# Nanobody variants against a DUF433 domain-containing protein

The target was a DUF433 domain-containing protein from the Terrabacteria group.

Target sequence: MAISPTMDALIEQNSKLRGGRPLIAGTGTTVRTIVGLYKLGLVPEEIAVQLPHLSLAQIYAGLTYYHLHVDAVEADILADAEAQLMAQASQTNDAR

Starting nanobody, numbered sequentially: QLQLVESGGGLVQAGGSMRLSCAASGFIGNYVVGWHRQAPGKQRELVAKIYIEFTVYDDSVKGRFTISRDNTKNTVYLQMNSLKVEDTAVYYCAAGPAGRGSRPKYWGQGTQVTVSS

In silico complex, binder last:
Amino acid sequence: MAISPTMDALIEQNSKLRGGRPLIAGTGTTVRTIVGLYKLGLVPEEIAVQLPHLSLAQIYAGLTYYHLHVDAVEADILADAEAQLMAQASQTNDAR
Amino acid sequence: QLQLVESGGGLVQAGGSMRLSCAASGFIGNYVVGWHRQAPGKQRELVAKIYIEFTVYDDSVKGRFTISRDNTKNTVYLQMNSLKVEDTAVYYCAAGPAGRGSRPKYWGQGTQVTVSS
Repeated sequence: MAISPTMDALIEQNSKLRGGRPLIAGTGTTVRTIVGLYKLGLVPEEIAVQLPHLSLAQIYAGLTYYHLHVDAVEADILADAEAQLMAQASQTNDAR
Repeated sequence: QLQLVESGGGLVQAGGSMRLSCAASGFIGNYVVGWHRQAPGKQRELVAKIYIEFTVYDDSVKGRFTISRDNTKNTVYLQMNSLKVEDTAVYYCAAGPAGRGSRPKYWGQGTQVTVSS
């Protein structure tokens, strides 16, 4: 019988990837991207439509991580708003 | 109290482009700002909204419309390309706080967009 992954296995951090930002494991999608859509007012099912490469479980894991680390994730979102004004880096392979 | 003023509407041929502007009387960088539209005899519907860099679009406008903002001007834009007759409506800018339970708190007066065939 296969053992289901734990919640921790769904989130990946590596100081050499995306500047150490929390990622959904096995993807390039950061927790901050999920949280940005959540704060825009989308429910998890709507976030799944916007990010069709993610399962609903992965989206809930990202939101759970956010609620455990609110200050850090919120600060990261604000820092990227400033980088968005500088523009194109946030639209490249690594900007998410 | 935040005031929102739309501009840029008018008459355009189908297939054409138009850019709407929503100028705010104060800082809107921490708000969810959206464009809604209401065609004659229809309910007002969301077109697009933006928070920080994050955006969402109604399916009917994806790939044709782009919402953006300039925080230095307290202005949000809606770039509308490949316009269709069914895009004809009064377009309203709306703003409200971000997060859980968020909904528009401030509304502009609206700007008419008319797309002719």

Nothing was measured in the lab; all structures and effects on binding are computed predictions.

## Y51T + E53D

In the starting nanobody, the first incumbent, CDR2 residue Y51 lay against target K39 and L40, while E53 formed a salt bridge with target R32 near the like-charged D80. Shortening both was predicted to weaken binding severely. The variant could not be placed reliably on the target, and neither substitution could be blamed alone.

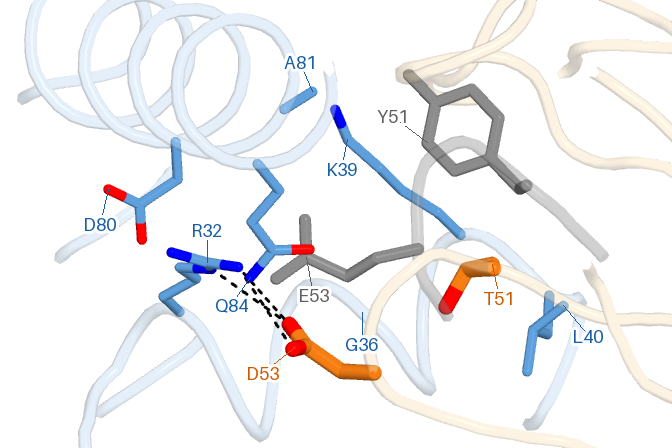
Y51T + E53D near target R32, K39, L40 and D80, with old side chains gray, new ones orange and target residues blue. The close-ups each come from a single predicted structure, whose polar contacts are dashed; the text goes by what most predictions agree on, which may be fewer bonds.

## K49V + F54E

In CDR2, K49 touched target L40 and hydrogen-bonded to its backbone, and F54 covered target T33, G36 and L40. This pair was predicted to be highly damaging, and no dependable binding geometry emerged. Losing the hydrogen bond or putting a charge on a largely nonpolar patch could explain it.

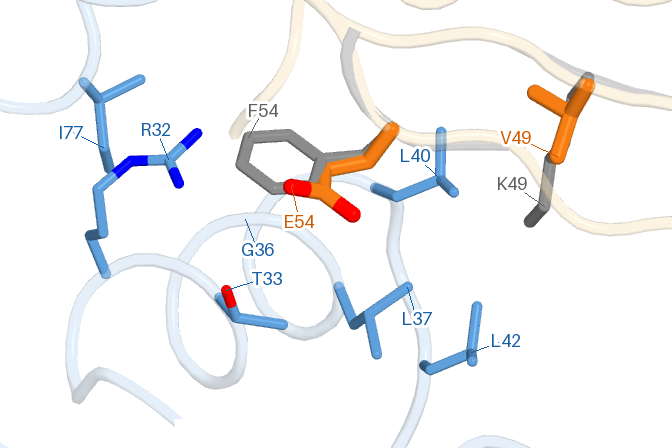
K49V + F54E laid onto the earlier design's pose, beside target T33, G36 and L40.

## I52L

I52 in CDR2 rested on the target's helical residues I77 and A81. Its isomer leucine was predicted to be tolerated, and the incumbent stayed. L52 touched only I77, suggesting that contact with A81 from this position was dispensable.

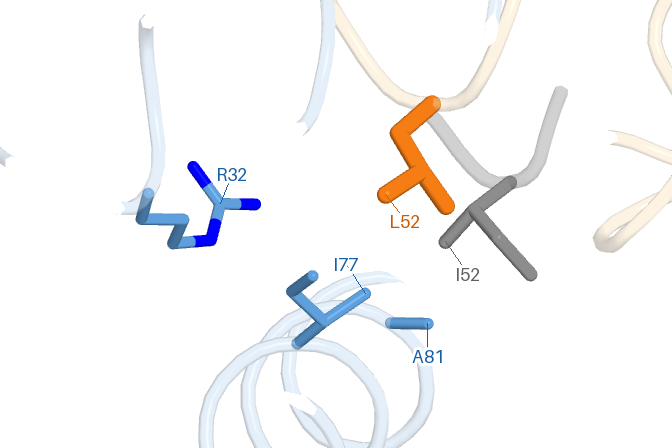
I52L with target R32, I77 and A81.

## F54W

This substitution enlarged the CDR2 ring lying over target T33, G36 and L40. It was predicted to strengthen binding, and the variant became the incumbent. W54 kept T33 and G36, left L40, and reached target R32, L37 and I77. The broader indole probably covered this helical surface more fully.

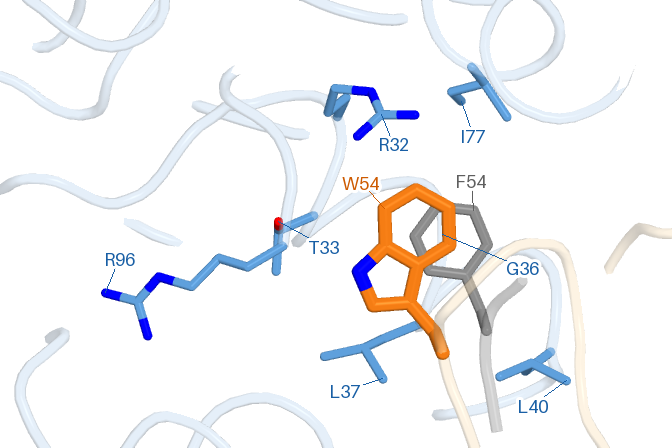
F54W among target R32, T33, G36, L37, L40 and I77.

## E53N + A98Q

Binder E53 paired with target R32, and A98 in CDR3 sat against target K39. Introducing amides at both was predicted to destabilize the complex greatly. N53 hydrogen-bonded to target Q84 instead, and Q98 stayed on K39. Binder I52 gained target A81, while binder Y51 lost target I77. The missing salt bridge or the bulk at 98 may have been responsible.

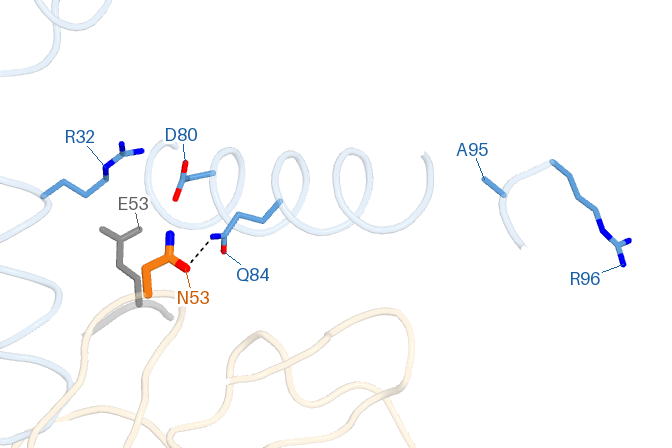
E53N with target R32, D80 and Q84.

## F27M + R100F

F27 in CDR1 contacted target A81 and L85. R100 in CDR3 leaned on target Y38 and hydrogen-bonded to the backbone of target loop residues G41 and L42. Predicted binding was about unchanged, and the variant was not kept. M27 only grazed L85, and F100 retained Y38 without the hydrogen bonds, which therefore seemed inessential.

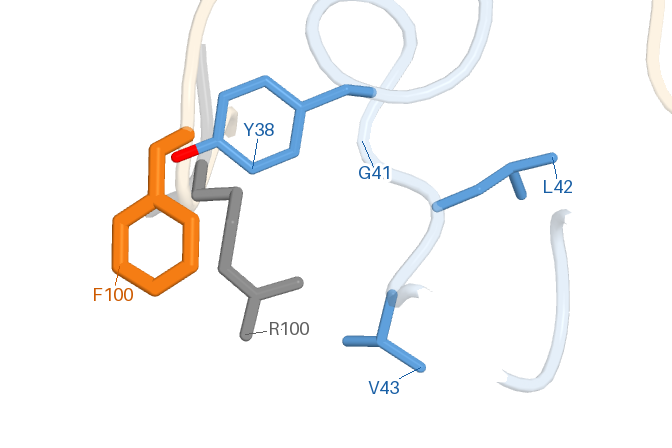
R100F beside target Y38, G41 and L42.

## I52Y + W54F

In the incumbent, I52 brushed target I77, L78 and A81, while W54 spanned target R32, T33, G36, L37 and I77. Together these substitutions were predicted to weaken binding. Y52 settled against I77 and A81, but F54 did not reach L37 or I77, and binder Y51 also lost I77. The smaller ring at 54 was the likely cause, given the result for F54W alone.

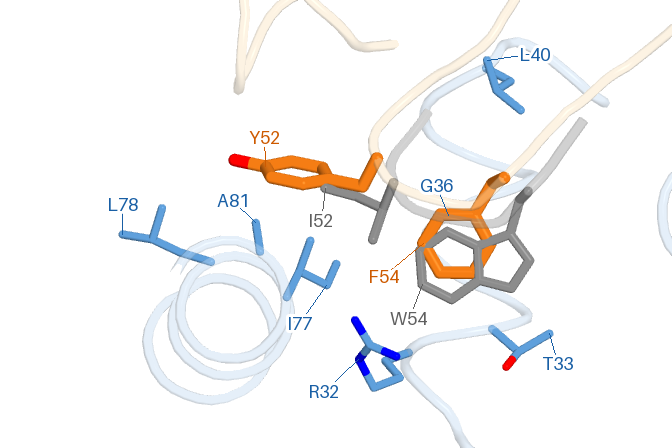
I52Y + W54F with target R32, T33, G36, I77 and A81.

## A98S

A hydroxyl was added to binder A98, which touched target K39. The change was predicted to be neutral and was not carried forward. S98 kept that contact and hydrogen-bonded to K39, and binder R100 gained packing against target G41. The new bond may only have repaid the cost of displacing water.

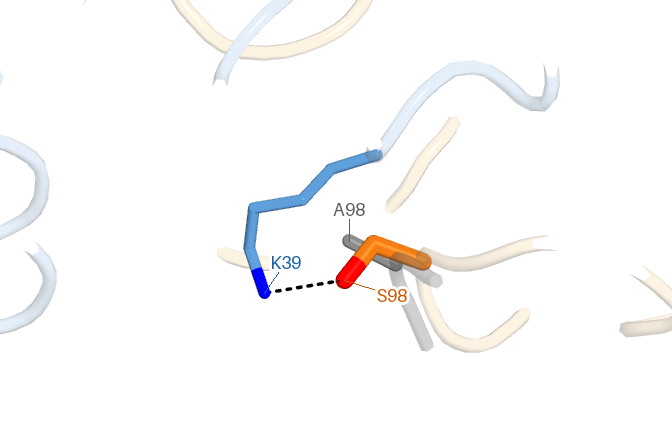
A98S next to target K39.

## N30G + W54F

N30 in CDR1 made marginal contact with target L78, and binder W54 covered the target patch from R32 to L37, plus I77. The combination was predicted to destabilize the complex. G30 had no lasting contact, F54 again lacked L37 and I77, and binder V56 lost target L40. This fitted a preference for tryptophan, although glycine's flexibility could have contributed.

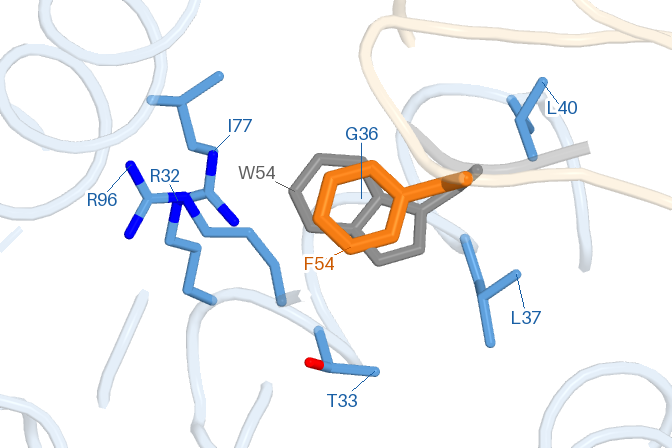
W54F among target R32, T33, G36, L37 and I77.

## Y51N

The incumbent's Y51 lay against target G36, K39, L40 and I77. Asparagine here was predicted to be severely damaging. No reliable placement on the target was found, probably because a short polar side chain could not replace the ring's packing. Loss of Y51 might therefore also account for the Y51T + E53D result.

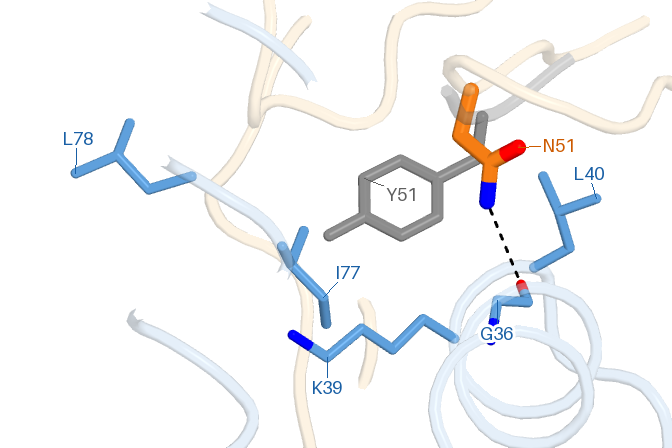
Y51N with target G36, K39, L40 and I77.

## E53R

This substitution reversed the charge of binder E53, which paired with target R32 but sat close to target D80. The reversal was predicted to be tolerated, without displacing the incumbent. R53 formed a salt bridge with D80 and touched target Q84. Binder I52 and V56 gained target A81 and Q50, respectively, while binder Y51 lost target I77. Apparently either charge could find a partner here.

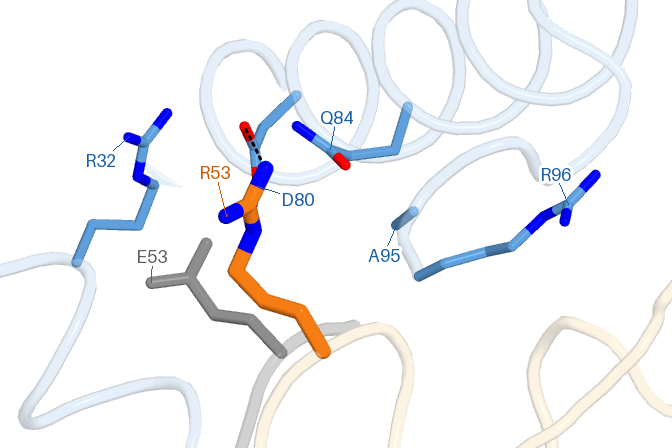
E53R near target R32, D80 and Q84.

## Y51L

Leucine replaced the binder tyrosine that contacted target G36, K39, L40 and I77. Binding was predicted to weaken, though less than with asparagine. L51 held only K39 and L40, binder E53 lost its salt bridge to target R32, and binder N71 picked up target L85. An aliphatic side chain seemed to supply only part of the ring's packing.

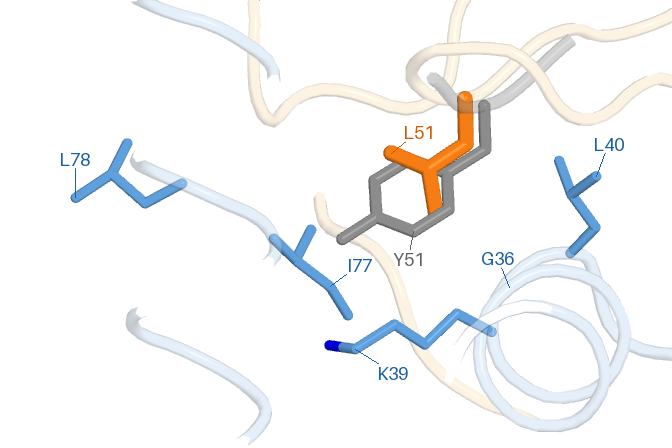
Y51L with target G36, K39, L40 and I77.

## F27M

Binder F27, which rested on target A81 and L85, was now changed alone. The predicted effect was negligible, and the incumbent remained. M27 kept L85, and binder N30 settled against target L78. An aromatic ring appeared unnecessary at 27.

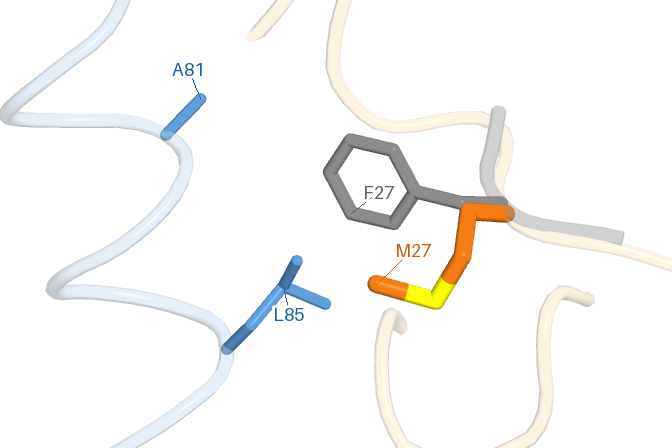
F27M beside target A81 and L85.

## V56H + R100V

V56 in CDR2 touched target L40 and L42, while binder R100 engaged target Y38 and the G41 and L42 backbone. The pair was predicted to be advantageous and joined W54 in the new incumbent. H56 lay against L42, and V100 against Y38 and G41. A ring at 56 or a compact nonpolar residue at 100 may have fitted this target loop better, but neither was tried alone.

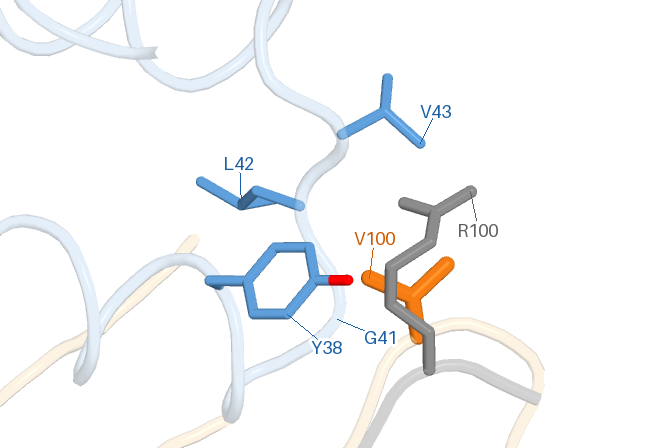
R100V with target Y38, G41 and L42.

## V32K + G99H

V32 in CDR1 contacted target L40, and G99 in CDR3 shared a backbone-to-backbone hydrogen bond with target K39. Enlarging both was predicted to be damaging. Binder K32 kept L40 and bonded to the K39 backbone, and the backbone of binder A98 also bonded to K39. H99, however, only skimmed K39. Losing glycine's close approach or partly burying the new lysine may have outweighed the added bonds.

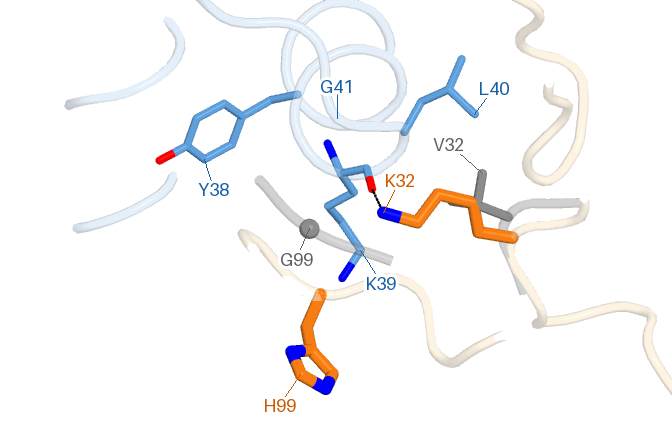
V32K + G99H near target Y38, K39, L40 and G41.

## G29L + V100P

G29 in CDR1 had no consistent contact, while binder V100 touched target Y38 and G41. These substitutions were predicted to stabilize the complex, and both were kept. L29 reached target A81, P100 retained Y38, and binder Y51 gained a hydrogen bond to target K39. Added hydrophobic contact, a stiffer CDR3 or both could underlie the gain.

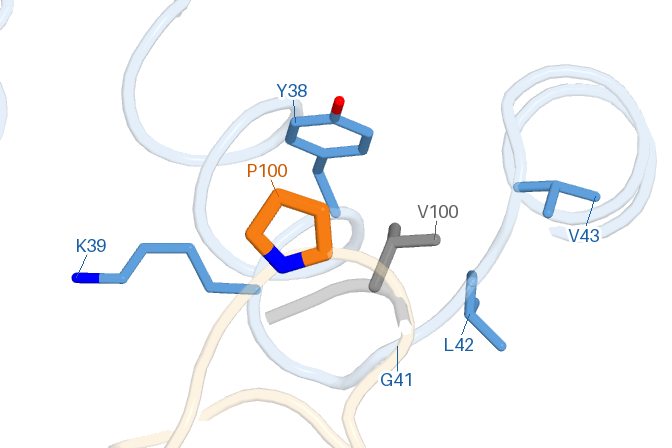
V100P beside target Y38, K39 and G41.

## G29L + F54W + V56H + R100P

The best design overall carried these substitutions and was predicted to bind far better than the start, with a confidently modelled interface.

Final sequence: QLQLVESGGGLVQAGGSMRLSCAASGFILNYVVGWHRQAPGKQRELVAKIYIEWTHYDDSVKGRFTISRDNTKNTVYLQMNSLKVEDTAVYYCAAGPAGPGSRPKYWGQGTQVTVSS

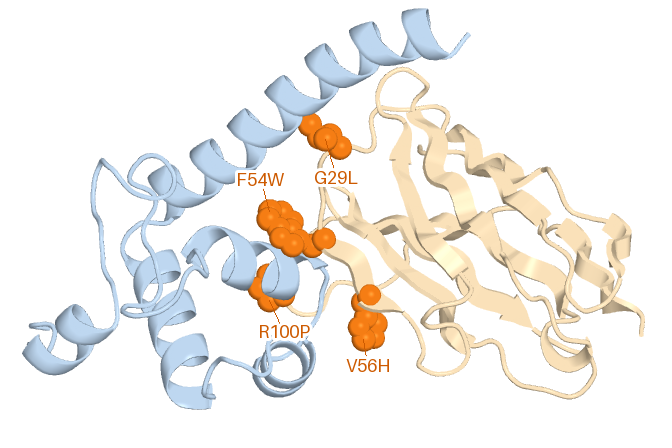
The whole final complex, with the target pale blue, the binder pale orange and side chains that differ from the start as orange spheres.

## What the predictions favor

The predictions favored large aromatic side chains in CDR2 against the target's helical surface from R32 to L40: tyrosine at binder position 51, over G36, K39 and L40, and tryptophan at 54, reaching L37 and I77. Binder V32, K49 and G99 surrounded target K39 and L40 with packing and backbone hydrogen bonds, although each was changed only as part of a pair. Binder position 53 accepted glutamate or arginine, each with a salt-bridge partner.

Around this core, the preferred binder had leucine at 29 on target A81, histidine at 56 touching target L42 and hydrogen-bonding to Q50, and proline at 100 on target Y38. All of these arrived in paired substitutions, so their individual value remained uncertain. Conservative changes at binder positions 27, 52 and 98 made little predicted difference.

The predictions argued most directly against shrinking the side chains at 51 or 54, especially to a short polar residue at 51. Paired variants also cautioned against an acid at 54 with loss of K49, amides at both 53 and 98, and larger polar residues at both 32 and 99.